Shaping a minibinder for a TonB C-terminal domain

A phenylalanine stands exposed on a strand of our target, a bacterial TonB C-terminal domain-containing protein. Around it lie small nonpolar side chains, scattered charges and a loop, and a 66-residue minibinder lays its second and third helices across this surface. Every structure and every verdict on binding here comes from prediction, with nothing measured.

The target sequence: MLRHPDIQYFVLLKRVFKTTFDPIGALRAAFTNNQITRGSVETVLGVTLDAKGNLAELFVFKSSGISEYDQETLRTIRASAPFSTPPQKLLDAEGVIRMSWTFTVYL

The starting binder: MKELEDAVKNADIKSPRILQGFKRFVGEIKDLVDELKKADESKREELKRKISWGIKATKLHLRPYN

This is the structural model for those sequences.
Amino acid sequence: MLRHPDIQYFVLLKRVFKTTFDPIGALRAAFTNNQITRGSVETVLGVTLDAKGNLAELFVFKSSGISEYDQETLRTIRASAPFSTPPQKLLDAEGVIRMSWTFTVYL
Amino acid sequence: MKELEDAVKNADIKSPRILQGFKRFVGEIKDLVDELKKADESKREELKRKISWGIKATKLHLRPYN
């Protein structure tokens, strides 16, 4: 067991997202349309879970500039819900956990 | 923003990778603050909400290091 049980919760979430995330179609479309101008594609999402692990907020914190890629990252979070119940110590004073999740593909 | 940057700097974060993650995200909040300075009225409330959300998220994740 990890010395910080909170780390295990984030490891579980990362595993689900990694299994669910399927960016190939979006990247293929963007590549075909000459939308890829950098060596990587990256979206940062804002994710809020309530005390039961329900998705309370989801939004694009920082766009990749490729709409289809951003949409696939959003789909990944929605398709992974409902989430495991967060340990109570991870909740803030409002009873939620706020997390940023970065989805990066290196080209 | 200075207060959040100082909170990260003063936190007891021993891992360079974890520290860099905090610094990167604080930098992204700072970019939103800069965008807010130039924003028209239609975008200001959304930017304010994202900035407030980012500050709350950062403070939450700093708690183990205070």

That phenylalanine is target F61. Each round makes substitutions in the binder and compares the result with the template, the best design so far.

What happens if we make R24F and W53I together? Binder R24 forms a salt bridge with target E42, while W53 lies against target G46, V47, F59, F61, R98 and M99 and hydrogen bonds to T48. Computed binding goes down sharply. The variant has no reliable placement on the target. Isoleucine probably cannot cover the tryptophan's footprint, but the charge at 24 is gone too, so we cannot divide the blame.

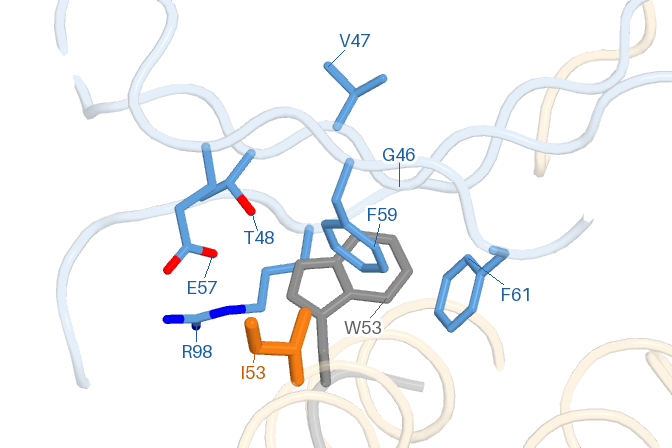
W53I near target G46, T48, F59, F61 and R98, with the old side chain gray, the new one orange and target residues blue. Dashes in these pictures mark polar contacts in a single prediction; the discussion ignores those that don't recur across predictions.

Can leucine stand in for phenylalanine, as in F25L? Binder F25 rests against target F61 and S100. The variant ranks far worse. L25 only grazes those residues, and binder E28 loses its contact with target K62. Leucine is greasy enough, but it seems to lack the reach and flat face of the ring.

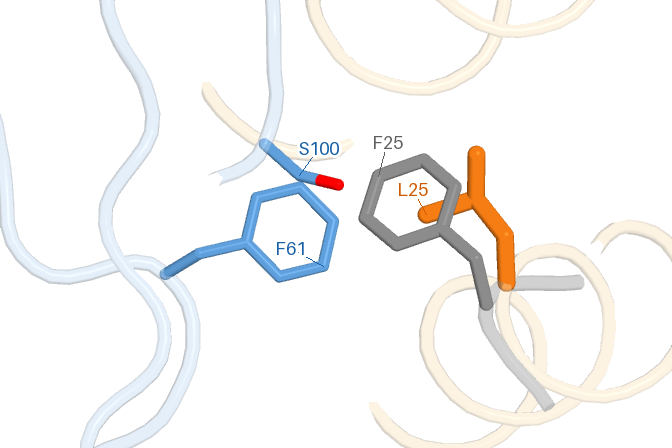
F25L beside target F61 and S100.

How about W53L with H61D? Besides the broad contact of W53, this involves binder H61, which touches target F10 and hydrogen bonds to the backbone of R98. The calculation strongly disfavors the pair. No dependable complex emerges. Both replacements are smaller and neither has a ring, so either could be responsible.

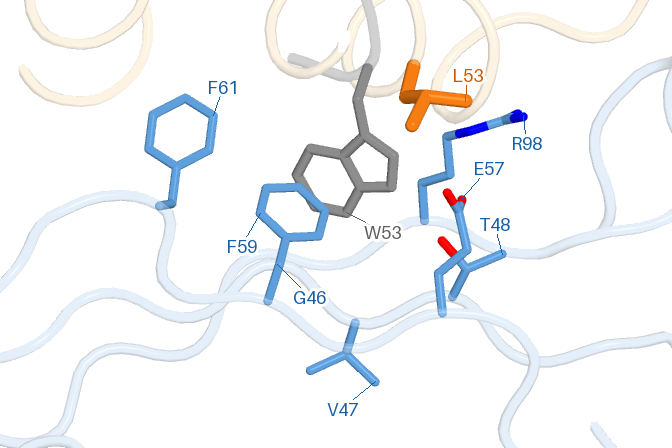
W53L laid onto the earlier design's pose, near target G46, T48, F59, F61 and R98.

What does R63N do? Binder R63, on the third helix, hydrogen bonds to the backbone of target K89 and L91. The ranking is about the same, and the template stays. N63 finds no lasting partner and the binder shifts, giving up the contacts of its H61 and the one between its L60 and target D92. Meanwhile binder L4 meets target I24, L27 and R28, which may offset those losses.

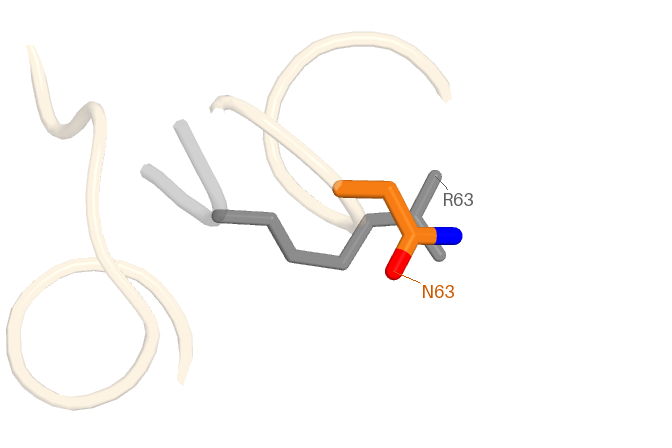
R63N, with the old binder laid onto the new pose and no target residue close enough to draw.

Suppose we combine R24A and L60I? Binder R24 pairs with target E42, and L60 leans on target D92 and I97. The result is a predicted loss. A24 no longer engages the target, and I60 keeps D92 but lets go of I97. The missing salt bridge and the branch close to isoleucine's backbone are both plausible causes.

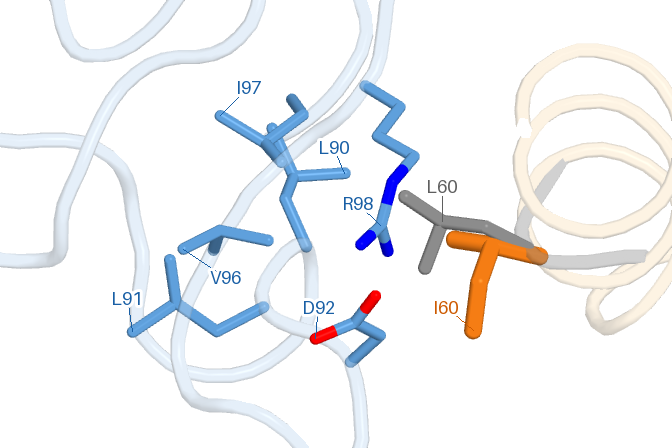
L60I among target L90, L91, D92, V96, I97 and R98.

What of two conservative substitutions, I29V and R63K? Binder I29 touches target F61, and R63 reaches the backbone of target K89 and L91. This pair ranks worse. V29 still meets F61, whereas K63 just brushes the arginine's partners. Lysine keeps the charge without the forked hydrogen-bonding tip, though valine's smaller bulk could matter as well.

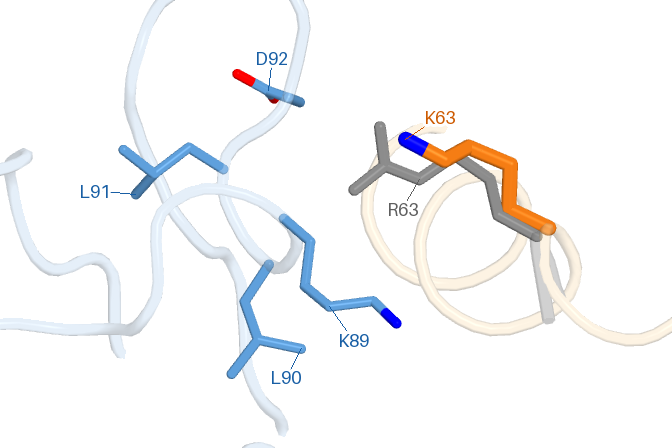
R63K near target K89, L90, L91 and D92.

What if F25V comes with H61F? Binder F25 covers target F61 and S100, and binder H61 engages target F10 and the R98 backbone. The combination is computed to be unfavorable. V25 retains only target F61, and the new phenylalanine, which has no side-chain group for that backbone bond, makes no stable contact. The binder moves, parting its L60 from target D92 and bringing its M1 and L4 against target I24, L27 and R28. Those new contacts may cushion the loss.

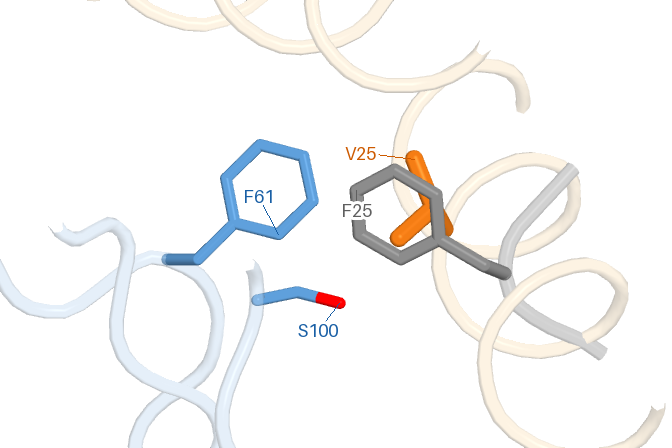
F25V beside target F61 and S100.

Would a flexible side chain suit position 25, as in F25M? Again the ring being replaced lies against target F61 and S100. We get a large predicted loss. M25 skims S100 and misses F61, which suggests that length and hydrophobicity do not substitute for shape here.

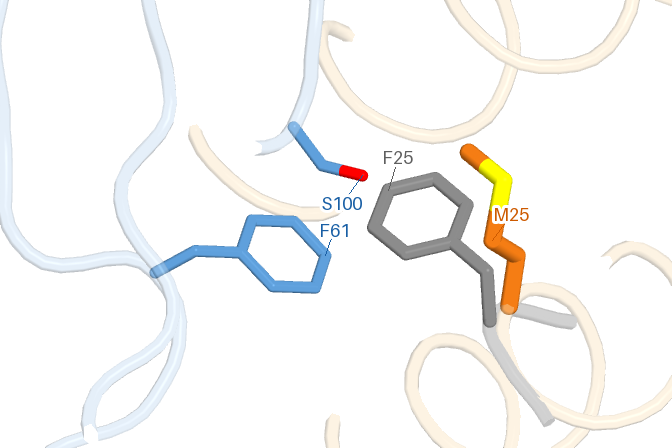
F25M beside target F61 and S100.

And methionine at 53, with W53M alone? The binder's tryptophan spans the target strands from G46 and F59 to R98 and M99, bonding to T48. Computed binding falls steeply. The prediction cannot settle on a bound arrangement, and this time a single substitution is responsible. Glycine has no side chain, so target G46 probably leaves a flat floor that the wide indole covers and a thin chain cannot.

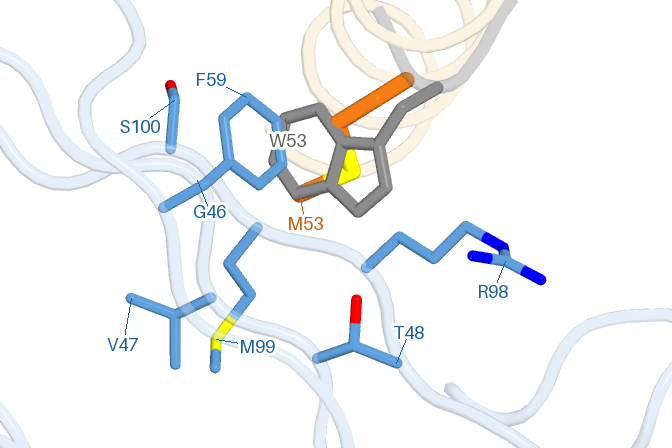
W53M near target G46, V47, T48, F59, R98 and M99.

How do F25Y and R63K fare together? In the binder, F25 contacts target F61 and S100, and R63 bonds to the backbone of target K89 and L91. They are heavily disfavored by the calculation. Y25 keeps S100 but loses F61, and K63 holds nothing consistently. The added hydroxyl may displace the ring, although the lysine prevents a clean reading.

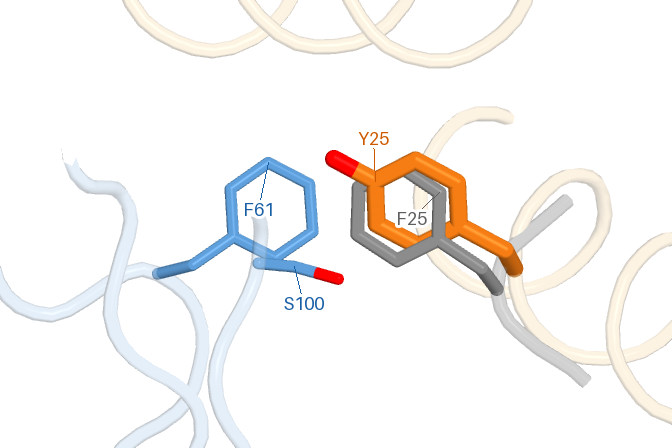
F25Y beside target F61 and S100.

What follows from trading a nonpolar side chain for a polar one, L60Q? Binder L60 sits against target D92 and I97. The substitution is computed to be favorable, and it enters the template. Q60 stays against I97 and hydrogen bonds to the backbone of target L90, V96 and R98. Those sound like mostly greasy neighbors, but what they offer here is polar backbone. An amide can both donate and accept hydrogen bonds, so it likely satisfies groups that leucine could only cover.

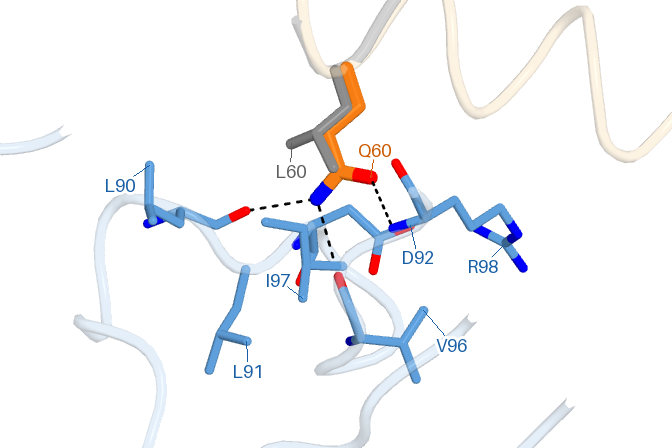
L60Q among target L90, L91, D92, V96, I97 and R98.

Does G27S make a difference? Binder G27 lies in the second helix, with no regular target contact. Computed binding is essentially unchanged, so the glycine stays. S27 does not engage the target either, which presumably explains the indifference.

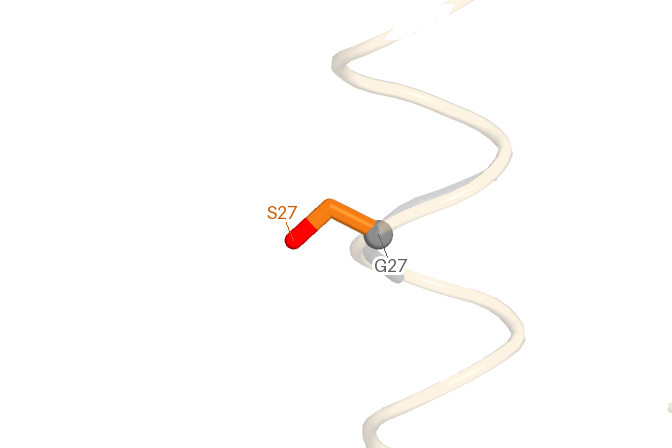
G27S, with no target residue close enough to draw.

Now that Q60 is in place, what about R63V? The binder's arginine still bonds to the backbone of target K89 and L91. The variant ranks much worse. V63 has no persistent contact, and the binder changes position. Lost hydrogen bonds cannot be the whole explanation, since asparagine lost them too, on the earlier template, at no evident cost. Valine's poor fit in helices may contribute, but the contacts do not settle it.

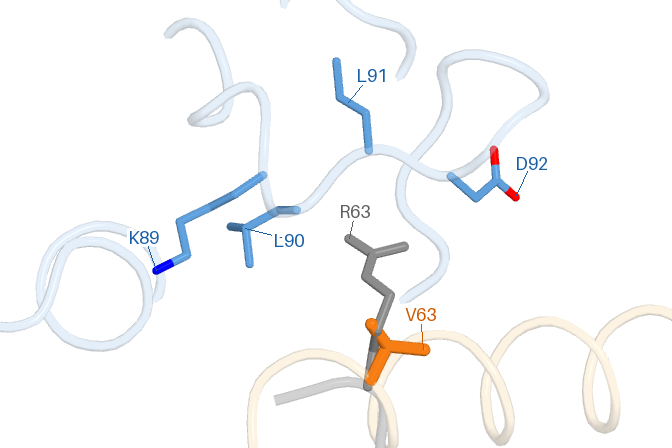
R63V near target K89, L90, L91 and D92.

What do we expect from W53R with A57S? Binder W53 covers the target strands around G46, and A57, a helical turn along, touches target R98. The calculation gives a severe loss. There is no trustworthy pose to inspect. Given W53M, removing the tryptophan is the likely cause, and a positive charge near target R98 may add repulsion. The serine cannot be judged from this pair.

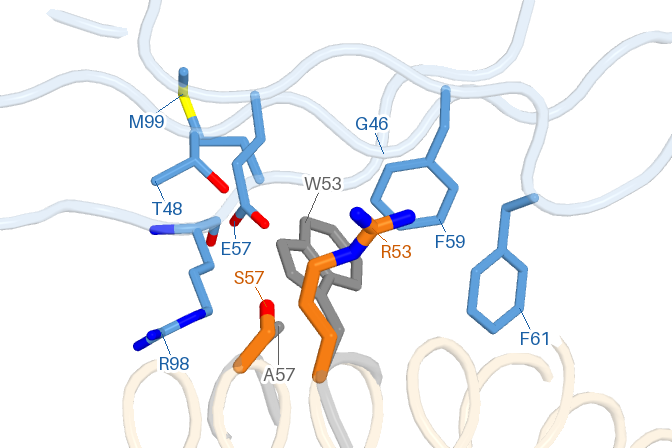
W53R and A57S laid onto the earlier design's pose, near target G46, T48, F59, F61 and R98.

Where do R49M and K56Q take us? Binder R49 has no consistent partner on the target. K56 forms a salt bridge with target E94 and also lies against the like-charged R98. The ranking hardly moves, and neither substitution is kept. M49 remains unengaged, Q56 keeps only the R98 contact, and binder R63 loses its bond to target K89. Removing an attraction and a repulsion together may roughly cancel.

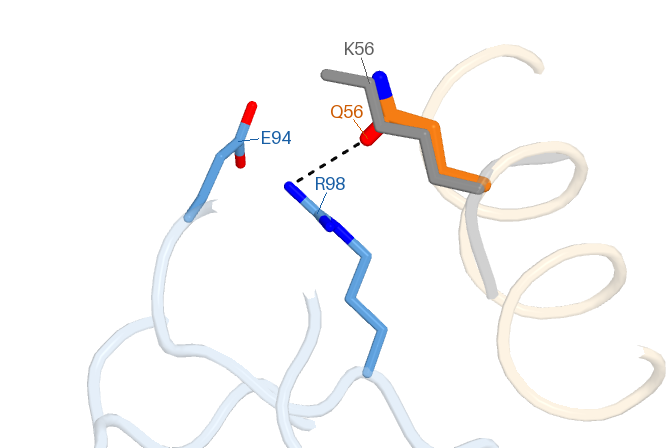
K56Q near target E94 and R98.

What comes of pairing E28M with A57S? Binder E28 touches target K62 but sits close to the like charge of target E42, and A57 touches target R98. This is a predicted gain, and both substitutions join Q60 in the template. M28 nestles against target V44, F61 and K62, while S57 keeps the R98 contact and adds a hydrogen bond to its backbone. Relieved repulsion, extra nonpolar contact and the new bond could all help, but no variant separates their shares.

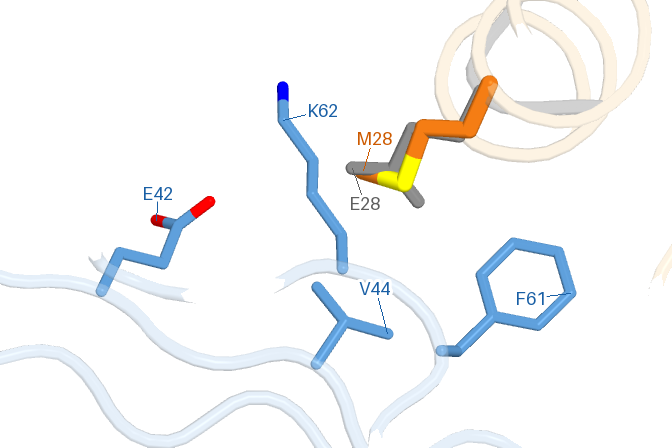
E28M among target E42, V44, F61 and K62.

With M28 now nearby, how does F25L behave? The binder's ring still rests on target F61 and S100. Computed binding goes down, though less steeply than before, and F25 stays. L25 now contacts F61 but not S100. The revised interface may be more forgiving, yet the ring still appears better at spanning both.

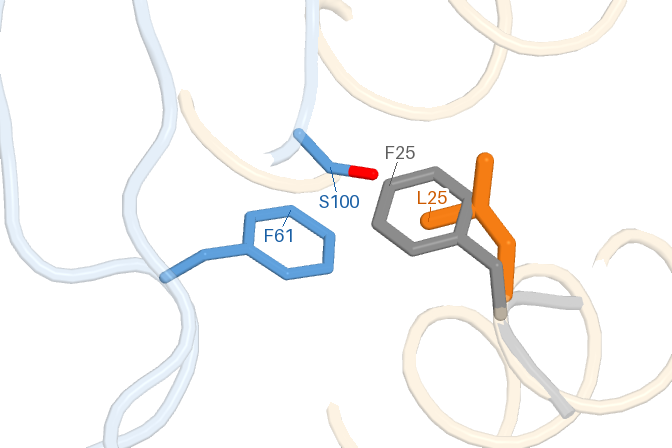
F25L beside target F61 and S100.

The best design overall carries E28M, A57S and L60Q. It ranks far better than the start, and its interface is predicted with confidence.

Its sequence: MKELEDAVKNADIKSPRILQGFKRFVGMIKDLVDELKKADESKREELKRKISWGIKSTKQHLRPYN

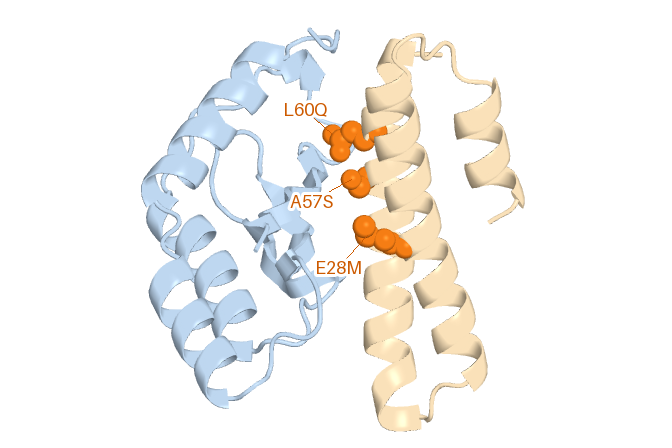
The whole final complex, with the target pale blue, the binder pale orange and side chains that differ from the start as orange spheres.

So what does this target want? The predictions favor an aromatic center: tryptophan at binder position 53, over target G46 and bonded to T48, and phenylalanine at 25, across target F61 and S100. Every variant replacing either ranks worse. Around target F61 they favor nonpolar company, including binder L32 and a methionine at 28 in place of an acid near target E42.

Along the target backbone from L90 to R98, the predictions favor hydrogen-bonding side chains. Glutamine at binder position 60 has the cleanest support, while serine at 57 gains only in a pair with M28. Binder H61 and the salt bridge from R24 to target E42 look worth keeping, though neither is changed alone. Binder K50, against target F59 and the V60 backbone, goes untested, and positions 27, 49 and 56 appear tolerant of the substitutions tried.

The calculations argue against smaller or flexible replacements for the two aromatic anchors, against valine at binder position 63, and against choosing a greasy side chain where the target presents backbone ready to hydrogen bond.